Student: The target is HicA from Pseudomonadota: MNGAQRKTLERVLSDPVNGNIVWARIESMLKSAGYRVIEGAGASVTFEFAGRRMTLHRPHPGKEALRYRVLAVREFIETAGIKP

The starting antibody Fv, numbered sequentially along each chain, is: VH: QVQLVQSGGEVKKPGASVKVSCKASGYTDTWAKISWVRQAPGQGLEWMGWIIVGFGRKNYEQKFQGRVTMTTDTSTGTAYMELRSLTSDDTAVYYCARRALFLYPSYRNRYGEVWGQGTTVTVSS VL: DIQLTQSPDSLAVSLGERATINCKSSQSLDKPYFDFSVLAWYQQKPGQPPKLLIYWVSTRASGVPDRFSGSGSGTDFTLTISSLQAEDVAVYYCQQYRFHRYTFGGGTKVDIK

A model of the two together, with the target as the first chain:
């Protein structure tokens, strides 16, 4: 995980919840942190870590994650862990 | 491997405050969730709140909001829980529990939780 | 707030027999976007801190024997000890961790008959 990806991780885990984080940066951070990225139909994407999965839709037409995606990612990290 | 050592037991009078420490020993990451749980004599477990080390993000159970402060000192690897305005209902064993956010050496070793030995706080007039 | 109700409050089981503990949640513990529910089981032996046994309903924590298993979804969850051993005498708690707040069930005391 490089410095920019670690900064993204810090923003995901920090309050107040920042829905303006660019989703592509969150996805890149998760991939570097040991999460497997599985492409679904359309905007669907699944993240697998520790034998468990989280499925979200990539934002469209905007690029920001919005609060609910940030919260889902945060909760998955806090329950499943993350590889630094 | 990681061990949590809590401060010693305390006897307090009603209206006083108590501050319990919880020090991580051994190798630890800087990012972890520390939960505080208490248990009154003969009773079940009661969650008080948690704090994320490294971010200061915290969440307190509503019952303790305004009476509890949870803090961390990353330089010493120590978490603190302060409970104010004590009553006899606060007599309990207070536990800290730590869950690391970073998993080493592989993702198959992905979930661990370590508990401190507990700190007995007795509130008596 | 989510409340957890455990049943029974206590049970006595002969060595080698199966013990079954139930936990019912006042609200669904299924998480949007996840393929698992946010429920854990803890064991507490006399004079000791609690020990995590199972998280995500059915995943055993490191070092937990295979005789411990968890199941359930939605609002109804079960801890099973397939062949009770003497060292399993303890109080068992379910715990939910949905919505940033943790709640414990009231506990179930397990004894040898």
């Amino acid at each position: 995980m490089n410095g920019a990806q670690r900064k993204t991780l810090e923003r995901v885990l920090s309050d107040p919840v920042n829905g303006n984080i660019v989703w592509a940066r969150i996805e890149s951070m998760l991939k570097s942190a040991g999460y497997r990225v599985i492409e679904g139909a359309g905007a669907s994407v699944t993240f697998e870590f520790a034998g468990r999965r989280m499925t979200l839709h990539r934002p469209h037409p905007g690029k920001e994650a919005l609060r609910y995606r940030v919260l889902a990612v945060r909760e998955f990290i806090e329950t499943a862990g993350i590889k630094p | 491997q990681v061990q949590l050592v809590q401060s010693g037991g305390e006897v307090k009078k009603p209206g006083a405050s108590v501050k319990v420490s919880c020090k991580a020993s051994g190798y630890t990451d800087t990012w972890a969730k520390i939960s505080w749980v208490r248990q009154a004599p003969g009773q079940g477990l009661e969650w008080m709140g948690w704090i994320i080390v490294g971010f200061g993000r915290k969440n307190y159970e509503q019952k303790f909001q305004g009476r509890v402060t949870m803090t961390t000192d990353t330089s010493t690897g120590t978490a603190y829980m302060e409970l104010r305005s004590l009553t006899s209902d606060d007599t309990a064993v207070y536990y800290c529990a730590r869950r690391a956010l970073f998993l080493y050496p592989s993702y198959r070793n992905r979930y661990g939780e370590v508990w401190g030995q507990g700190t007995t706080v007795t509130v008596s007039s | 707030d989510i409340q957890l109700t455990q049943s029974p409050d206590s049970l006595a089981v002969s060595l080698g027999e199966r013990a079954t503990i139930n936990c019912k949640s006042s609200q669904s513990l299924d998480k949007p976007y996840f393929d698992f529910s946010v429920l854990a089981w803890y064991q507490q032996k006399p004079g000791q801190p609690p020990k995590l046994l199972i998280y995500w309903v059915s995943t055993r924590a490191s070092g937990v024997p295979d005789r411990f298993s968890g199941s359930g979804s939605g609002t109804d969850f079960t801890l099973t000890i397939s062949s009770l051993q003497a060292e399993d005498v303890a109080v068992y708690y379910c715990q939910q961790y949905r919505f940033h707040r943790y709640t414990f069930g009231g506990g179930t005391k397990v004894d040898i008959k």

Where does it sit?

Tutor: The heavy chain meets the target's helical L9, L13 and E78 and the loop around I82. The light chain covers the strand from R52 to L56 and the helix around E75. All structures and binding changes here are computed, not measured.

Student: Does heavy Y107F/light D35Y compromise predicted binding relative to the starting design?

Tutor: Yes, it does. Light D35, in CDR-L1, hydrogen-bonds to the backbone of target R53 through both backbone and side chain. Tyrosine reaches target T55 but loses that side-chain bond, a plausible cost. Heavy 107 makes no steady contact either way, though its share cannot be separated.

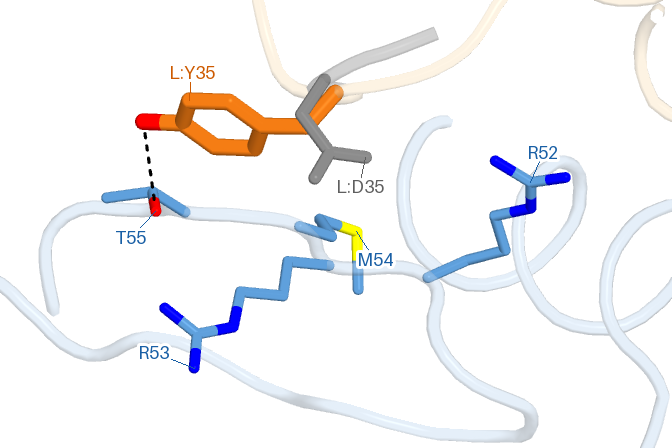
Light D35Y beside target R52 to T55, with the old side chain gray, the new one orange and the target blue. Throughout, dashed lines are the polar contacts of just the one model drawn; a bond that most other predictions lack is treated as absent in the text.

Student: Is light Y33N expected to bind more tightly or more loosely than the best design so far?

Tutor: Neither; it is predicted to bind about as well. Asparagine loses the contact with target Y68 but keeps L56 and the backbone pairing with T55, adding a hydrogen bond there. The ring seems dispensable.

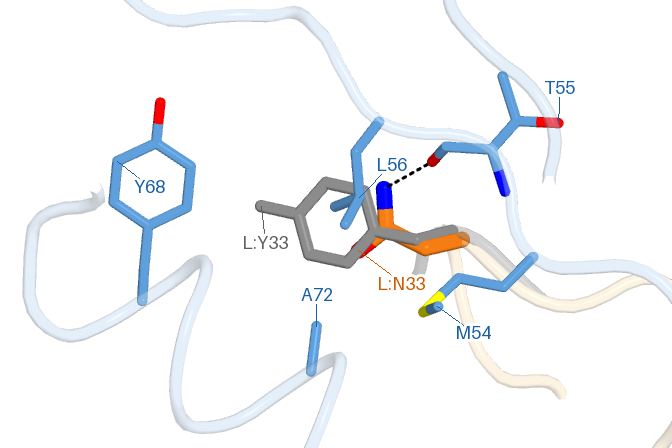
Light Y33N among target T55, L56 and Y68.

Student: Does light D35T/T59V reduce the modelled hold?

Tutor: Yes, the predicted hold is reduced. Threonine at 35, like tyrosine, keeps the backbone pairing with target R53 but lacks aspartate's side-chain bond. Position 59, in CDR-L2, only grazes target R52 before and after, so I suspect 35.

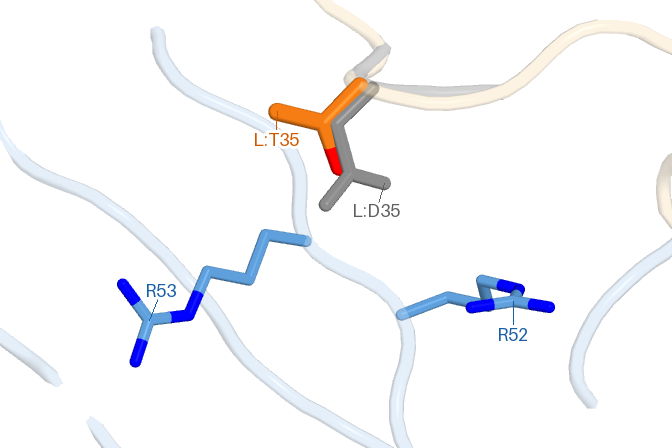
Light D35T beside target R52 and R53.

Student: Is heavy R57N/light H100W better, worse or the same?

Tutor: Far worse, in the prediction. Heavy R57, in CDR-H2, forms a salt bridge with target E78 and lies against D15 and R74. The shorter, neutral asparagine loses these, though it still bonds to the L13 backbone. Light W100 adds a contact with target L71, so either replacement could contribute.

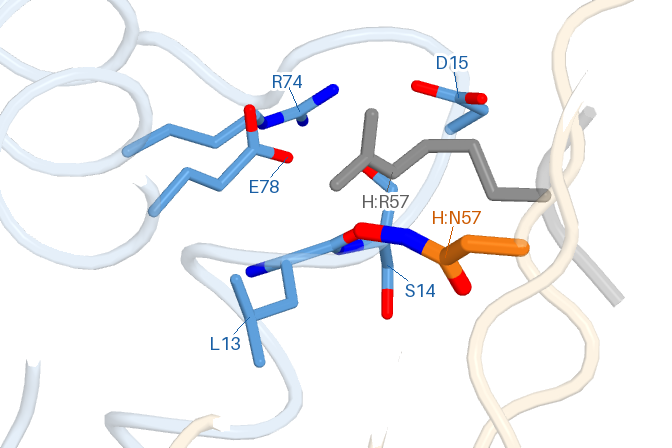
Heavy R57N near target L13, D15, R74 and E78.

Student: Characterise the predicted outcome of heavy F55L/R57T.

Tutor: Impaired binding is expected. Threonine gives up both the salt bridge to target E78 and the bond to L13, while leucine at 55 keeps L13 but loses E10. The missing bridge is common to both mutants at 57, which suggests it matters.

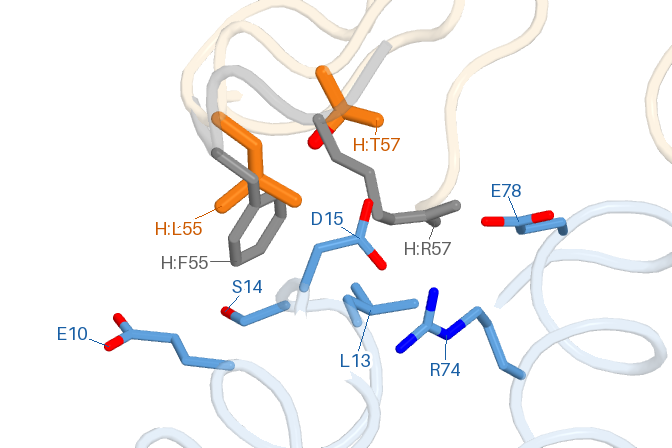
Heavy F55L/R57T facing target E10, L13, D15 and E78.

Student: True or false: heavy L103I would favor binding in the model.

Tutor: False; predicted binding is about the same. This CDR-H3 residue loses touch with target F49 but retains G81 and its backbone bond to I82, which may count for more than side-chain shape.

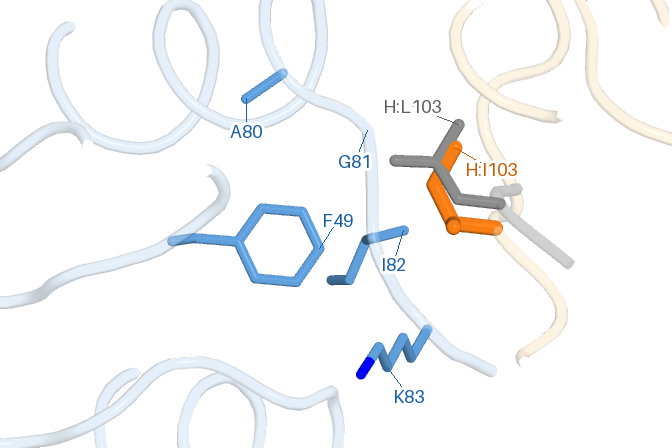
Heavy L103I near target F49, G81 and I82.

Student: Does heavy R99D/light W56S compromise predicted binding?

Tutor: Yes. Light W56 spreads its broad ring across target A50, R52, T79 and A80; little serine retains only R52, and the pose shifts. That lost surface is a likely cause, although heavy 99, which brushed target E78, also turns from positive to negative.

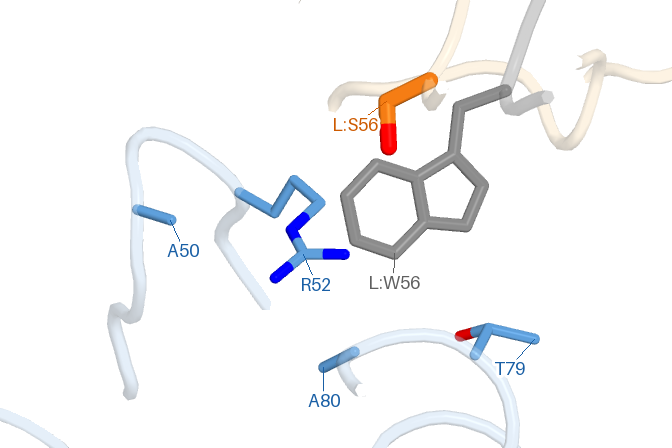
Light W56S by target A50, R52, T79 and A80.

Student: Should heavy W31Y bind more tightly or more loosely?

Tutor: Neither, by prediction. Tryptophan, in CDR-H1, rests against target L9, E10 and L13. Tyrosine leaves the leucines but hydrogen-bonds to E10, perhaps an even trade.

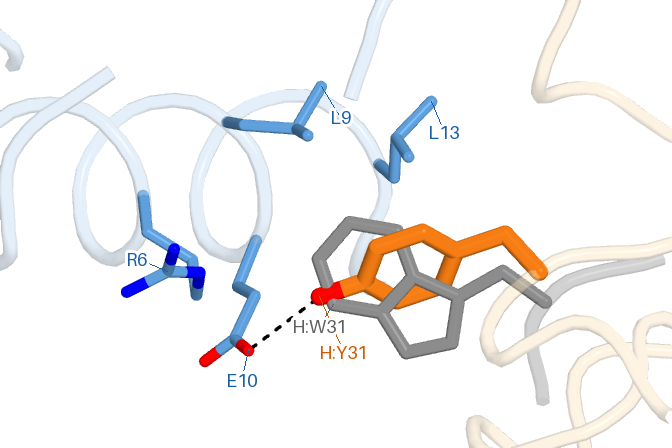
Heavy W31Y beside target L9, E10 and L13.

Student: Does heavy R110Q reduce the modelled hold?

Tutor: No, the predicted hold is essentially unaffected. Glutamine drops arginine's contact with target A50, while heavy R99 gains a bond to the target's T79 backbone. The A50 contact looks expendable.

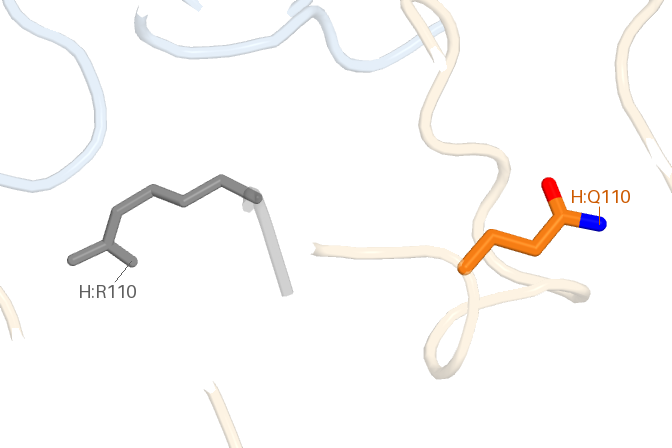
Heavy R110Q, with the old binder overlaid on the new pose and no target residue close enough to draw.

Student: Is heavy R99S/light Y97M better, worse or the same?

Tutor: Worse, as modelled. Methionine touches target T79 as tyrosine did, and serine loses only a faint contact with E78. Nearby, however, heavy L103 loses its backbone bond to target I82. R99 might support CDR-H3, but neither replacement of it comes alone.

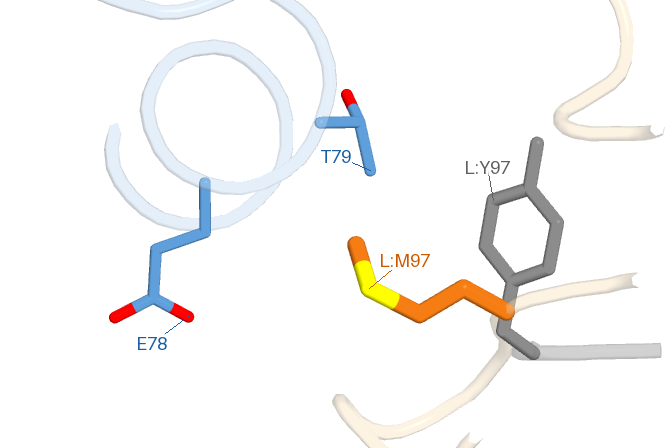
Light Y97M near target E78 and T79.

Student: Characterise the predicted outcome of heavy R110D/Y111L.

Tutor: Binding is computed to be about unchanged. Position 110 again lets go of target A50, and 111 just skims T79 with either side chain. This stretch of CDR-H3 apparently tolerates even a charge reversal.

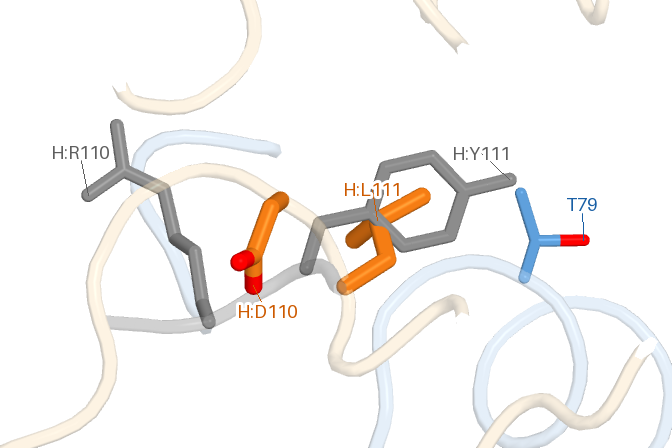
Heavy R110D/Y111L near target T79, with the old binder overlaid on the new pose.

Student: True or false: light K31R would favor binding in the model.

Tutor: True, it is predicted to, and this becomes the best design so far. Both residues form a salt bridge with target E75. Arginine's flat, spread-out charge may pair better with the carboxylate, though the contacts alone don't establish that. Light D35 also gains contact with target R52, while light F36 loses target F76.

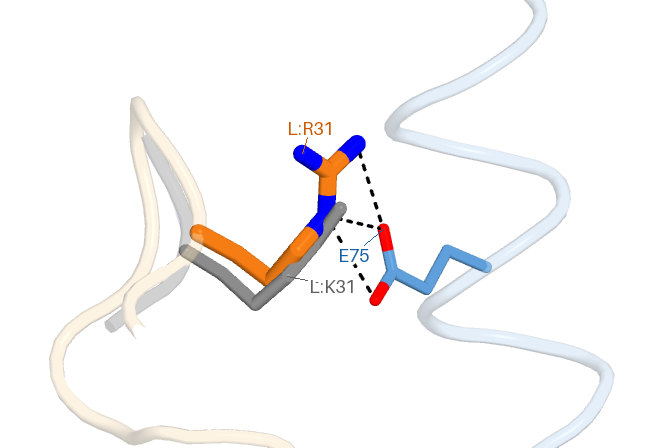
Light K31R opposite target E75.

Student: With K31R carried forward, does light R98S compromise predicted binding?

Tutor: No, it roughly matches the best design so far, so R98 stays. That CDR-L3 arginine has no steady target contact, and serine only brushes E75. Light F99 now leans on that glutamate in place of light R31, with no evident net effect.

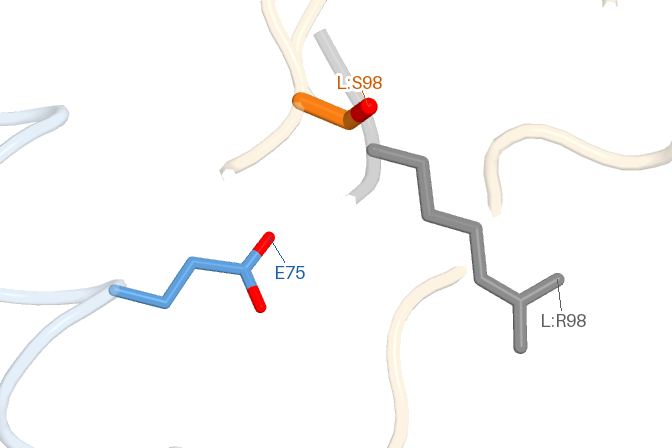
Light R98S near target E75.

Student: Should light F36Y bind more tightly or more loosely?

Tutor: More loosely, the prediction says. Phenylalanine lies against target R52; tyrosine also reaches F76, T79 and A80, hydrogen-bonding to T79. But the pose shifts: heavy W31 loses target E10 and L13, and heavy L101 loses its backbone bond to I82. Accommodating the hydroxyl seems to cost more than it returns.

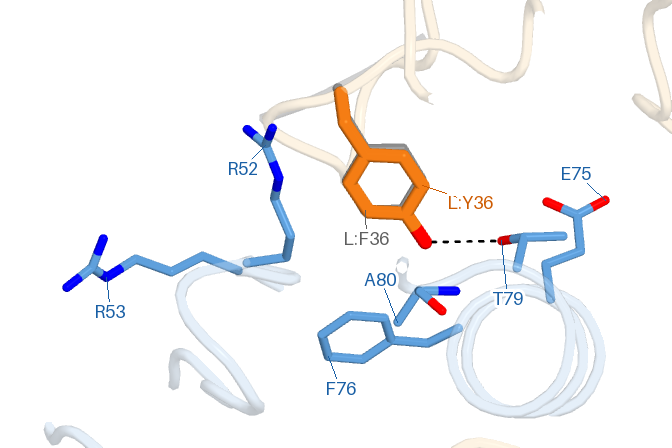
Light F36Y among target R52, F76, T79 and A80.

Student: Does light D35E reduce the modelled hold?

Tutor: Yes, the predicted hold weakens. Glutamate keeps the charge but is one carbon longer, and both hydrogen bonds to target R53 disappear, along with the R52 contact. This lone replacement suggests that aspartate's exact reach matters, consistent with the tyrosine and threonine mutants.

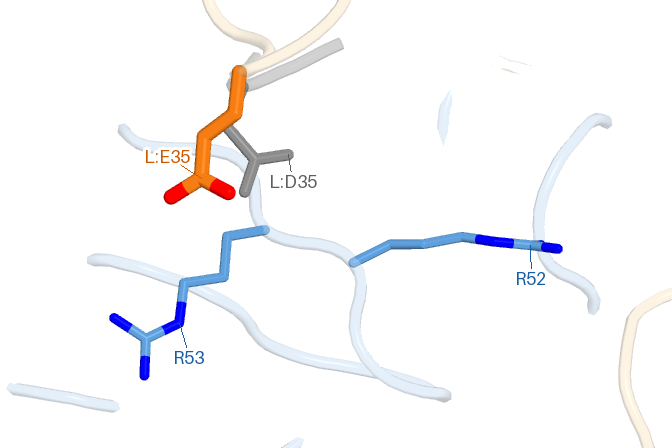
Light D35E beside target R52 and R53.

Student: Is heavy P105K/Y111D better, worse or the same?

Tutor: Better, by prediction, and both replacements are kept. Neither CDR-H3 position has a steady target contact before or after, though light F36 regains target F76. Loop shape or charge might be involved, but the contacts don't explain the gain, and neither replacement can be credited alone.

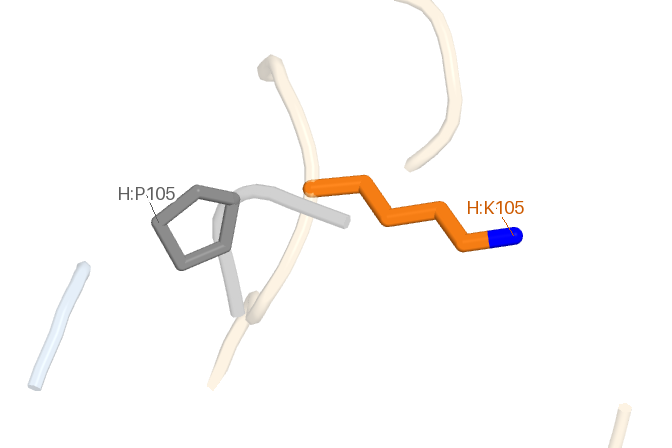
Heavy P105K, with no target residue close enough to draw.

Student: Which design comes out best overall?

Tutor: The one combining light K31R with heavy P105K/Y111D. It is predicted to bind far better than the start, with a confidently modelled interface. Its sequence is: VH: QVQLVQSGGEVKKPGASVKVSCKASGYTDTWAKISWVRQAPGQGLEWMGWIIVGFGRKNYEQKFQGRVTMTTDTSTGTAYMELRSLTSDDTAVYYCARRALFLYKSYRNRDGEVWGQGTTVTVSS VL: DIQLTQSPDSLAVSLGERATINCKSSQSLDRPYFDFSVLAWYQQKPGQPPKLLIYWVSTRASGVPDRFSGSGSGTDFTLTISSLQAEDVAVYYCQQYRFHRYTFGGGTKVDIK

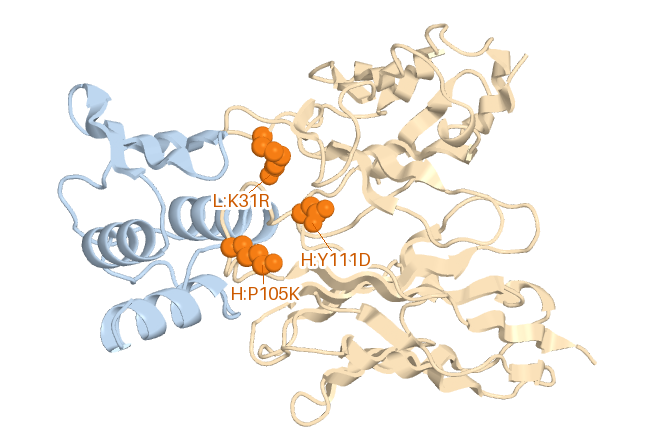
The final complex, with the target pale blue, the binder pale orange and side chains that differ from the start as orange spheres.

Student: So what does this target want from a binder?

Tutor: The predictions favor positive side chains facing its helical glutamates: arginine at light 31 for E75, and heavy R57 alongside K33 for E78. They favor backbone pairing with its strand, through light 33 and a short aspartate at light 35, and with its I82, through heavy 101 and 103.

Aromatic rings supply much of the remaining surface. Light W56 covers the target's A50, R52, T79 and A80, light F34 and F36 meet F76, and heavy W31 and F55 meet L13. Light 33 and heavy 31, 103 and 110 tolerate the alternatives tried.

The predictions disfavor lengthening light D35 or adding a hydroxyl to light F36. On evidence from paired replacements only, they also argue against shrinking light W56 or removing the arginines at heavy 57 and 99.